# Antibody Fv variants against SdhE

The target is FAD assembly factor SdhE from Pseudomonadota.

Target sequence: MTNQALIKQIQYKFRRGLRETDILFEKFQANHFNSLTENELEELNQILEKTDQDMLALYIEKQCKNPTELEKKIMNYL

Starting Fv, heavy chain (HC) and light chain (LC), each numbered sequentially: VH: QVQLQESGAEVMKPGASVKISCKATGYTITDNYMEWVKQRPGHGLEWIGEIKPYNGRTYYNEKFKGKATFTADTSSNTAYMQLSSLTSEDSAVYYCARVYNGRLYWGQGTTLTVSS VL: DIELTQSPATLSVTPGDSVSLSCRASQSVEGLLHWYQQKSHESPRLLIKYAKQLLSGIPSRFSGSGSGTDFTLSINSVETEDFGMYFCQQVDGLPFTFGGGTKLEIK

The two are predicted to dock like this:
Amino acid sequence: MTNQALIKQIQYKFRRGLRETDILFEKFQANHFNSLTENELEELNQILEKTDQDMLALYIEKQCKNPTELEKKIMNYL
Amino acid sequence: QVQLQESGAEVMKPGASVKISCKATGYTITDNYMEWVKQRPGHGLEWIGEIKPYNGRTYYNEKFKGKATFTADTSSNTAYMQLSSLTSEDSAVYYCARVYNGRLYWGQGTTLTVSS
Amino acid sequence: DIELTQSPATLSVTPGDSVSLSCRASQSVEGLLHWYQQKSHESPRLLIKYAKQLLSGIPSRFSGSGSGTDFTLSINSVETEDFGMYFCQQVDGLPFTFGGGTKLEIK
């Protein structure tokens, strides 16, 4: 099933190296992950290909301009 | 210029313990967590487990529980793996690996030889 | 634990040959399989992630295929720098596990 394979890939990608992003996605996973739509899962899988440095700048240092609804959910758990 | 510098080769007797070091330069170890991997000829690569140095949490492959212990010293920017009760089966190359961007970045490896 | 069986254990070829290396998982790992190259006296190098995604800087003669339980690493026209060990790794479930490896050597 495409959805199950996508979920498993995302779960592996949540294993970040950087402390800040690892903690961010631990909190995000606990609160939002199980309710994401297929489109949101596809977007999340692409987001998780970013470097931890890019994510730090975008989501933790708040440099993301015009965030999507998913990106807003991610930033709420800072 | 991130580097993981592992301690030098060790020759140990059965029953002893050894502590392999992994010194990080170019980044602060509390910014990333670290994995350890064993490699023996004919047995391939084995994932031993991981440590998150920023909070000290560890996870061990069940096969290595009681054999391997991970620690980290943030003041020296160095991670450690202790192997206890050494046997000839512990003779291997041991890698530390930095987890960064969902990938592993490897140290050069530490060769351990356990012989009587 | 998820067991990965690589075959053959050794593959002896002449430069210019095309080869396929097999990795079989004891249960479905979906597409969560990576391929590593390890040359003599070096640490492993990631070639392919998620069964099929070639990493930047890896020559296009390398490719990966498969899903579920059966996976293949292909090298089209082997070059002399390609000789060494190749490992698969599953990242579907903890503990992560590796195959026993395939040695690619000159005939």
């Amino acid at each position: 099933m495409t959805n199950q394979a996508l979920i498993k890939q995302i779960q592996y990608k949540f294993r970040r190296g950087l402390r800040e992003t690892d903690i961010l996605f631990e909190k995000f996973q606990a609160n939002h992950f199980n309710s994401l739509t297929e489109n949101e899962l596809e977007e999340l899988n692409q987001i998780l290909e970013k470097t931890d440095q890019d994510m730090l700048a975008l989501y933790i240092e708040k440099q993301c301009k015009n965030p999507t609804e998913l990106e807003k959910k991610i930033m709420n758990y800072l | 210029q991130v580097q993981l510098q592992e301690s030098g080769a060790e020759v140990m007797k059965p029953g002893a313990s050894v502590k392999i070091s992994c010194k990080a330069t170019g980044y602060t170890i509390t910014d990333n967590y670290m994995e350890w991997v064993k490699q023996r000829p004919g047995h391939g690569l084995e994932w031993i487990g991981e440590i998150k140095p920023y909070n000290g949490r560890t996870y061990y492959n069940e096969k290595f529980k009681g054999k391997a212990t991970f620690t980290a010293d943030t003041s020296s920017n160095t991670a450690y793996m202790q192997l206890s009760s050494l046997t000839s089966e512990d003779s291997a190359v041991y890698y530390c690996a930095r987890v960064y961007n969902g990938r592993l970045y490897w140290g050069q490896g530490t060769t351990l030889t356990v012989s009587s | 634990d998820i067991e990965l069986t690589q075959s053959p254990a050794t593959l002896s070829v002449t430069p210019g040959d095309s080869v396929s290396l097999s990795c079989r998982a004891s249960q479905s790992v979906e597409g969560l399989l990576h391929w590593y190259q390890q040359k003599s006296h070096e640490s492993p190098r990631l070639l392919i992630k998620y069964a099929k995604q070639l990493l930047s800087g890896i020559p296009s003669r390398f490719s990966g295929s498969g899903s579920g339980t059966d996976f293949t690493l292909s090298i089209n026209s082997v070059e002399t720098e390609d000789f060494g060990m190749y490992f698969c790794q599953q990242v579907d479930g903890l503990p992560f596990t590796f195959g026993g490896g395939t040695k690619l050597e000159i005939k």

All structures and binding effects here are computed, not measured.

## LC Gln53 to Thr, LC Phe96 to Arg

LC Gln53 grazes target Gln9, while LC Phe96 packs against target Tyr12 and Arg15. The mutant's predicted grip is about the same as before, so the starting design remains the template.

Thr53 makes no lasting contact. Arg96 still lies against Tyr12 but puts positive charge beside Arg15, whose salt bridge to HC Glu35 disappears. The contacts don't explain why this costs so little.

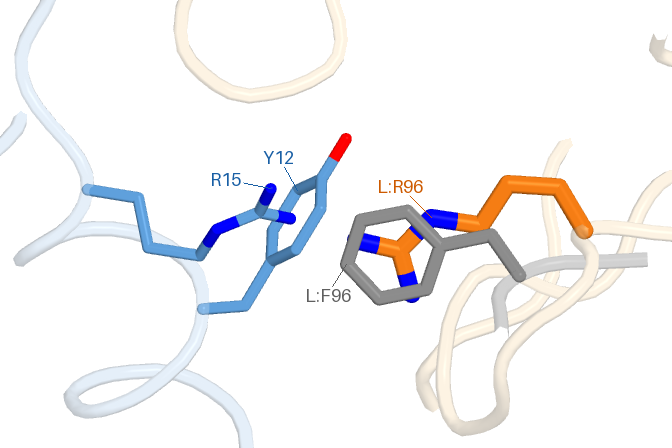
LC Phe96 to Arg beside target Tyr12 and Arg15, with the old side chain gray, the new one orange and the target blue. Only one of the repeated predictions is pictured each time, with dashes for its possible hydrogen bonds; a bond that most other predictions lack is treated as absent in the text.

## HC Asp31 to Glu, HC Asn32 to His, HC Asn101 to His

HC Asp31 makes backbone hydrogen bonds with target Leu18 and Arg19, Asn32 bonds to the target's Gly17 backbone, and Asn101 engages target Thr51 and Asp52. Predicted binding improves, and this mutant becomes the template.

Glu31 keeps the Leu18 bond, and His32 makes only glancing contact. His101 instead packs against target Lys13 and hydrogen-bonds to Arg16. A ring that both packs and bonds may suit that spot, though the three swaps aren't tested separately.

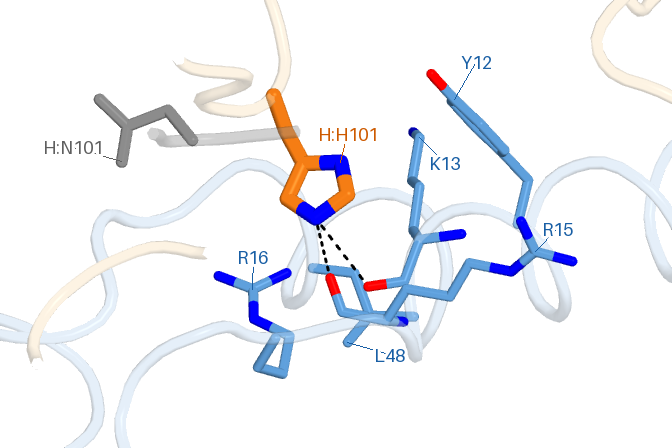
HC Asn101 to His near target Tyr12, Lys13 and Arg16, with the old binder laid onto the new pose.

## HC Tyr54 to Pro, HC Tyr100 to Pro, LC Gln53 to Asn

HC Tyr54 covers target Gly17, Arg19 and Asp22, hydrogen-bonding to the last. HC Tyr100 bonds to target Thr51, and LC Gln53 brushes Gln9. The modelled interaction is far weaker than the template's.

No reliable pose emerges. Proline cannot replace Tyr54's ring and hydroxyl, and it may distort either loop.

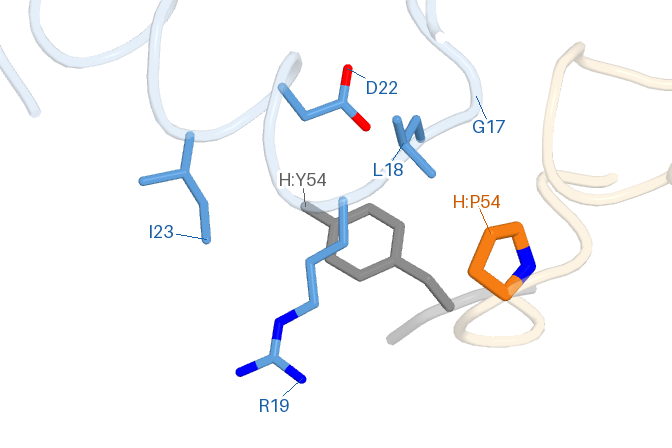
HC Tyr54 to Pro near target Gly17, Arg19 and Asp22.

## HC Tyr33 to Leu, HC Tyr54 to Phe, LC Phe96 to Tyr

HC Tyr33 rests on target Arg15 and Gly17, HC Tyr54 bonds to Asp22, and LC Phe96 sits against Tyr12 and Arg15. The predicted grip is looser, so the template stays.

All three replacements still pack, and Tyr96 adds a hydrogen bond to Arg15. Phe54, however, has no hydroxyl to offer Asp22. That is a plausible cost, as is losing the aromatic ring at HC 33.

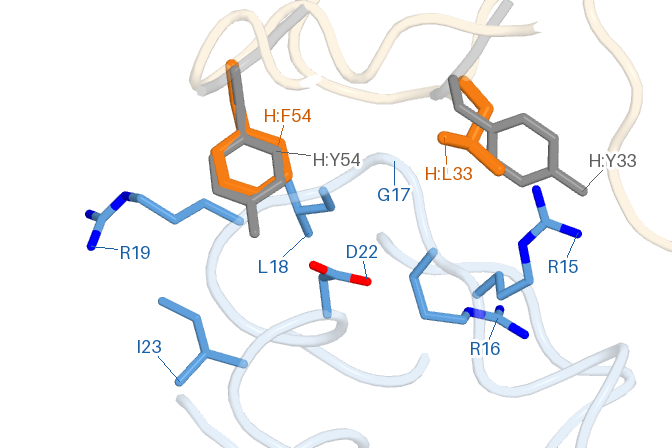
HC Tyr54 to Phe and HC Tyr33 to Leu along target Arg15 to Arg19 and Asp22.

## HC Thr30 to Ser, HC Val99 to Leu

HC Thr30 skims target Gly17, Leu18 and Arg19, and Val99 has no stable contact. Computed binding deteriorates, and neither swap is kept.

Ser30 gains a backbone hydrogen bond with Leu18, Leu99 stays off the target, and LC Asp92 stops packing on target Lys8. These small shifts offer no clear explanation.

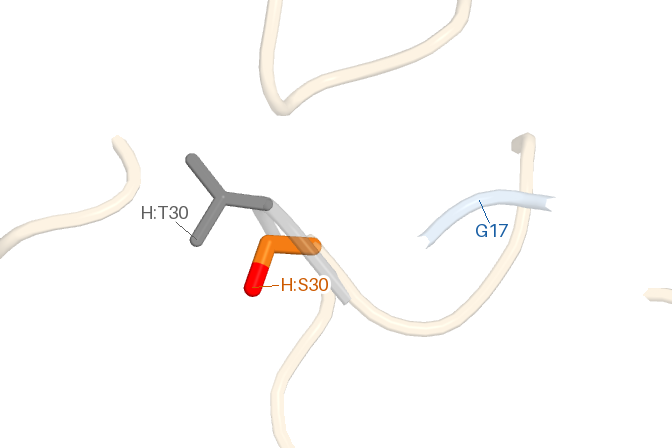
HC Thr30 to Ser beside target Gly17.

## HC Tyr33 to Leu, LC Asp92 to Gln

HC Tyr33 lies against target Arg15 and Gly17, and LC Asp92 forms a salt bridge with target Lys8. The predicted interaction loses a great deal of strength against the template.

The mutant cannot be placed with confidence. Leu33 still allowed a pose earlier, with different partners, so suspicion falls on neutral Gln92, which cannot balance the lysine's charge.

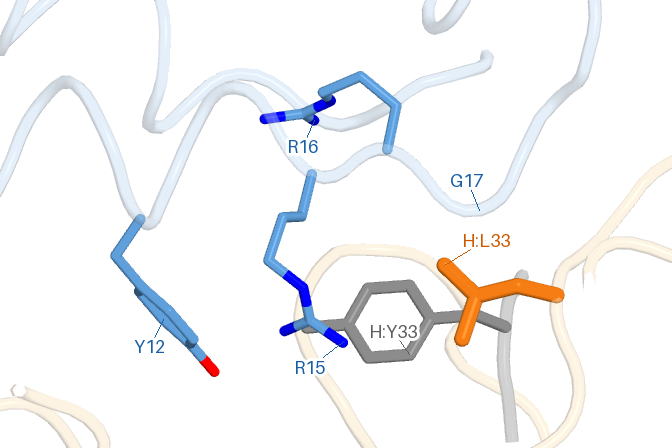
HC Tyr33 to Leu near target Arg15, Arg16 and Gly17.

## HC Tyr100 to Arg, LC His34 to Glu

HC Tyr100 packs on and bonds to target Thr51, while LC His34 just reaches target Tyr12. The modelled grip is looser than the template's.

Arg100 finds no steady partner, and Glu34 remains marginal. Either new charge may be poorly accommodated, but the contacts don't settle it.

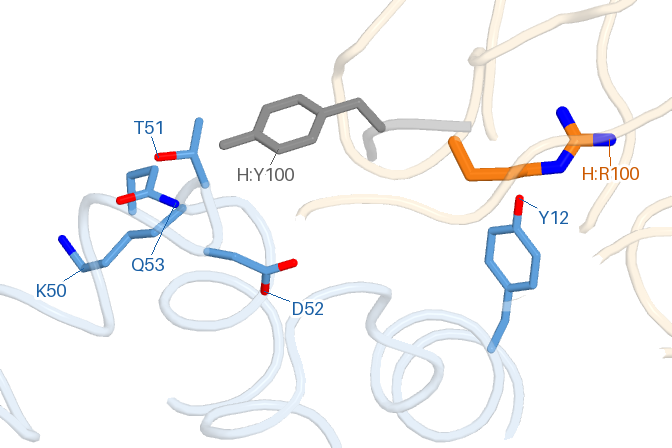
HC Tyr100 to Arg near target Thr51, Asp52 and Gln53.

## LC Leu32 to Ile, LC Tyr50 to Ile, LC Asp92 to Tyr

These LC residues line one target helix: Leu32 touches Lys8, Gln9 and Tyr12, Tyr50 touches Gln9, Tyr12 and Lys13, and Asp92 pairs with Lys8. Predicted binding deteriorates sharply, and the mutant is dropped.

There is no dependable pose to inspect. Beta-branched isoleucines may fit the helix poorly, and the acid facing Lys8 is gone again.

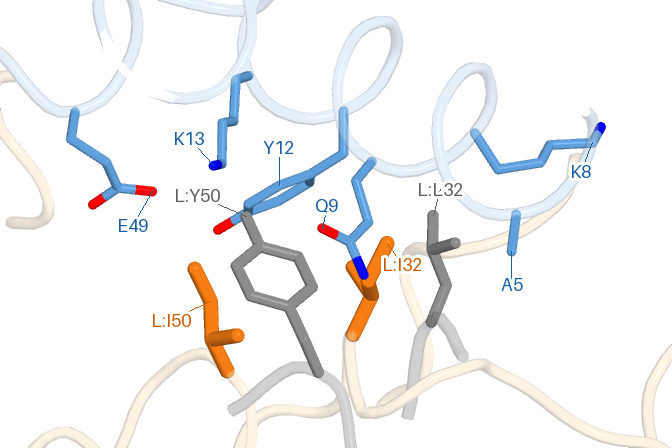
LC Leu32 to Ile and LC Tyr50 to Ile against target Lys8, Gln9, Tyr12 and Lys13.

## HC Lys52 to Arg, HC Tyr54 to Leu, LC Glu30 to Thr

HC Lys52 and Tyr54 both hold target Asp22, by salt bridge and hydrogen bond respectively. LC Glu30 lies along target Gln4, Ala5 and Lys8. The computed interaction falls far below the template's.

The pose becomes uncertain. Arg52 preserves the charge, so the likelier costs are losing Tyr54 or shortening and neutralizing Glu30.

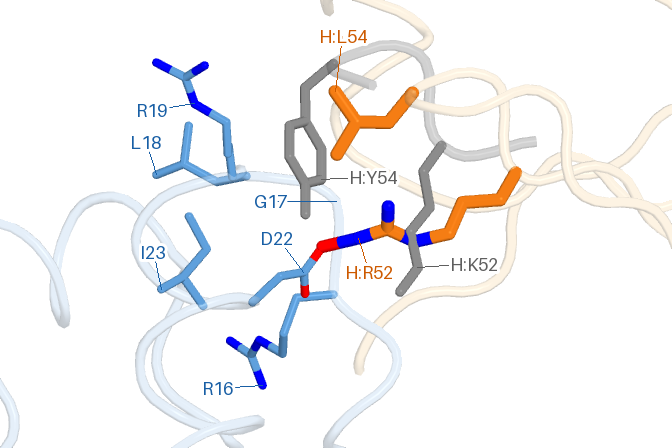
HC Tyr54 to Leu and HC Lys52 to Arg near target Gly17, Arg19 and Asp22.

## HC Thr30 to Ile, HC Tyr33 to Phe, LC Leu32 to Ala

HC Thr30 and Tyr33 border the target's Gly17 loop, and LC Leu32 packs on target Lys8, Gln9 and Tyr12. The predicted grip is much looser, leaving the template unchanged.

No convincing pose is found. Alanine probably leaves a gap against the helix, although either HC swap could contribute.

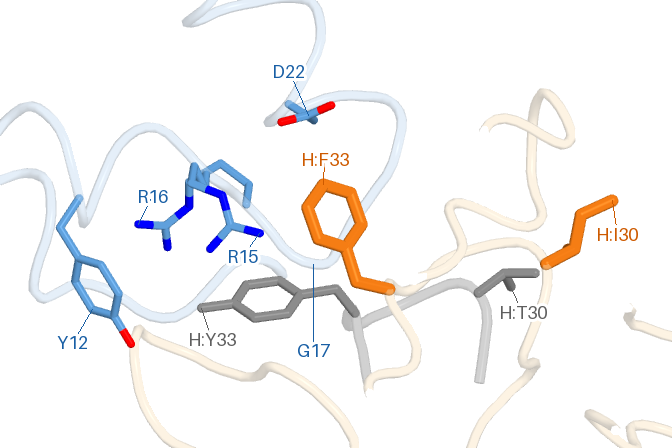
HC Tyr33 to Phe and HC Thr30 to Ile near target Arg15, Arg16 and Gly17.

## HC Lys52 to Asn, HC Tyr100 to Gln, LC Leu94 to Tyr

HC Lys52 pairs with target Asp22, HC Tyr100 bonds to Thr51, and LC Leu94 grazes Arg15. Binding is expected to deteriorate severely, so none of these swaps carries forward.

The model gives no trustworthy placement. Short, neutral Asn52 cannot make the salt bridge, and Tyr94 might crowd the area around Arg15.

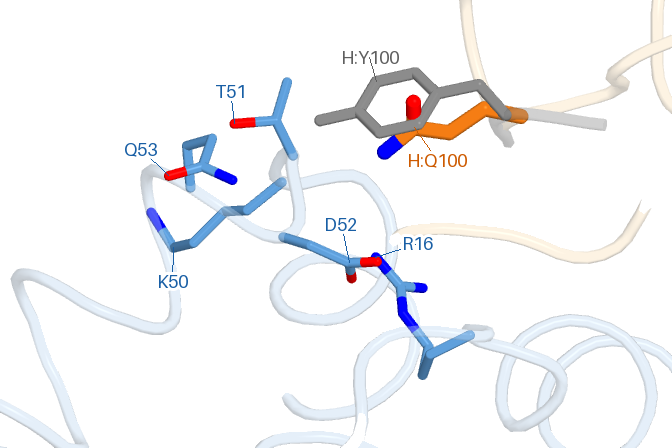
HC Tyr100 to Gln near target Thr51, Asp52 and Gln53.

## HC Tyr100 to Ser, HC Leu104 to Ala

Both sit in CDR-H3, where Tyr100 contacts target Thr51 and Leu104 has no lasting target contact. The predicted interaction gains strength, making this the new template.

Neither small replacement holds the target. Elsewhere, HC Glu31 loses its bond with target Leu18, while HC His32 gains a backbone hydrogen bond with Gly17 and HC Lys52 packs against that glycine. Less bulk may let the loops settle differently. The Thr51 bond appears dispensable, so its loss alone is unlikely to explain the earlier Tyr100 mutants.

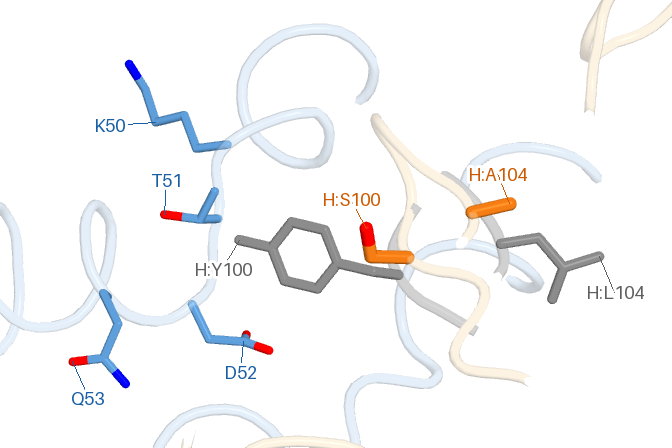
HC Tyr100 to Ser and HC Leu104 to Ala, shown with target Lys50 to Gln53.

## HC Val99 to Leu, HC Gly102 to Leu, LC Gly31 to Leu

HC Val99 brushes target Tyr12, HC Gly102 brushes Glu49, and LC Gly31 has no regular partner. The modelled grip is essentially unchanged, and the template stays.

Leu102 packs on Glu49 and LC Leu31 reaches target Met1, while Leu99 makes no steady contact. HC His101 shifts a hydrogen bond from the target's Lys13 backbone to that of Leu48, and HC Lys52 leaves Gly17. Gains and losses may cancel.

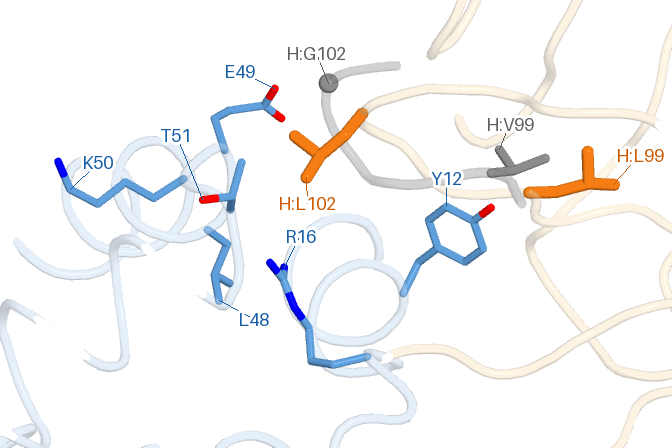
HC Gly102 to Leu and HC Val99 to Leu near target Tyr12, Glu49 and Thr51.

## HC Thr30 to Ser, HC Val99 to Leu, HC Gly102 to Leu

HC Thr30 lightly touches target Gly17 and Leu18, with Val99 near Tyr12 and Gly102 near Glu49. Predicted binding improves, and all three swaps enter the template.

Ser30 stays peripheral and Leu99 stays off the target. Leu102 packs on Glu49 and Thr51, HC His101 again switches to the Leu48 backbone, and HC Tyr33 gains packing on Gly17.

Leu102 plausibly fills space that glycine left empty. Context matters, though: Ser30 with Leu99 fared worse on an earlier template, and the previous mutant, with LC Leu31 and without Ser30, only broke even.

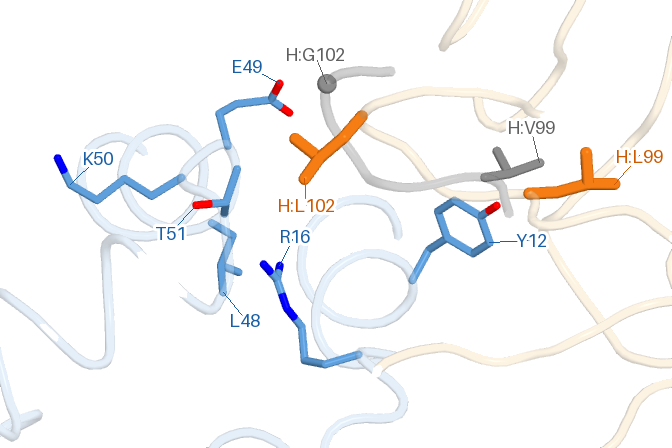
HC Gly102 to Leu and HC Val99 to Leu, shown with target Leu48, Glu49 and Thr51.

## LC Glu30 to Leu, LC Leu32 to Phe, LC Tyr50 to Asn

Together these LC residues cover the target helix from Gln4 to Lys13. The computed interaction is far weaker, and the template stands.

No pose is well supported. Phe32 may be too bulky, Asn50 too small to cover Tyr12, and Leu30 removes an acid near Lys8.

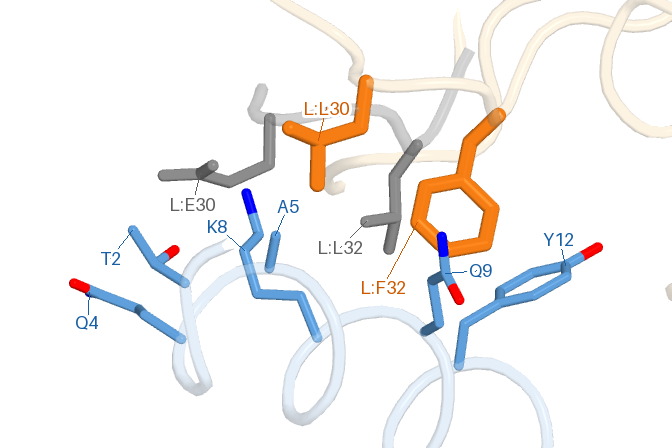
LC Leu32 to Phe and LC Glu30 to Leu near target Ala5, Lys8, Gln9 and Tyr12.

## HC Lys52 to Arg, HC Asn55 to Asp

HC Lys52 packs on target Gly17 and pairs with Asp22, while Asn55 has no steady contact. The predicted grip is tighter, and both swaps are kept.

Arg52 retains both interactions, and Asp55 just reaches target Arg19. Arginine's broad charged group may suit Asp22, and the new acid may attract Arg19, but their contributions can't be separated. The earlier Arg52 mutant probably suffered from its other swaps.

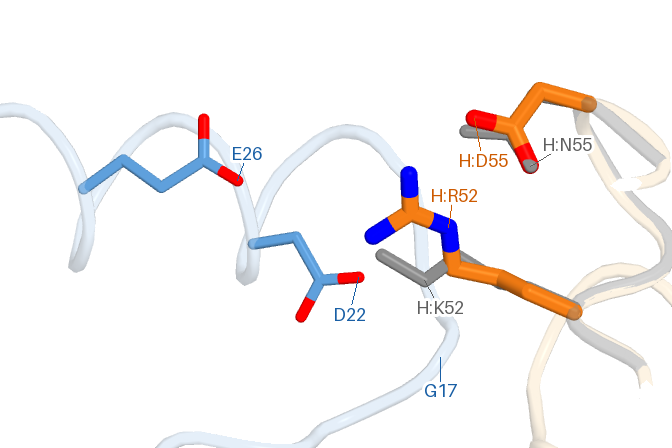
HC Lys52 to Arg and HC Asn55 to Asp near target Gly17, Asp22 and Glu26.

## What the predictions favor against SdhE

That last mutant is the best overall, with a confidently modelled interface and much stronger predicted binding than the start. Its swaps are all on HC: Ser30, Glu31, His32, Arg52, Asp55, Leu99, Ser100, His101, Leu102 and Ala104.

Final sequence: VH: QVQLQESGAEVMKPGASVKISCKATGYTISEHYMEWVKQRPGHGLEWIGEIRPYDGRTYYNEKFKGKATFTADTSSNTAYMQLSSLTSEDSAVYYCARLSHLRAYWGQGTTLTVSS VL: DIELTQSPATLSVTPGDSVSLSCRASQSVEGLLHWYQQKSHESPRLLIKYAKQLLSGIPSRFSGSGSGTDFTLSINSVETEDFGMYFCQQVDGLPFTFGGGTKLEIK

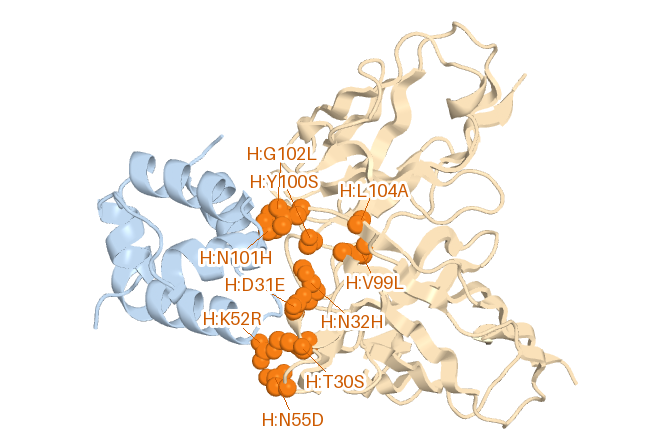
The final complex, with the target pale blue, the binder pale orange and side chains that differ from the start as orange spheres.

Along the target's Gln4 to Lys13 helix, the predictions favor the original LC surface: acids at 30 and 92 near Lys8, leucine at 32, and aromatic rings at 50 and 96 around Tyr12. LC Lys49 pairs with target Glu49.

From target Arg15 to Asp22, they favor tyrosines at HC 33 and 54, with a positive charge at HC 52 joining Tyr54 on Asp22. HC Glu50 pairs with Arg15, and HC His32 bonds to the Gly17 backbone. In CDR-H3, the preferred combination is small residues at 100 and 104, histidine at 101 bonding to target Arg16 and Leu48, and leucine at 102 against Glu49.

The models argue against neutralizing HC 52 or LC 92, replacing HC Tyr33 or Tyr54, putting prolines in these loops, or reshaping the LC surface along the helix. Every mutant combines swaps, so these preferences are inferences from groups of changes.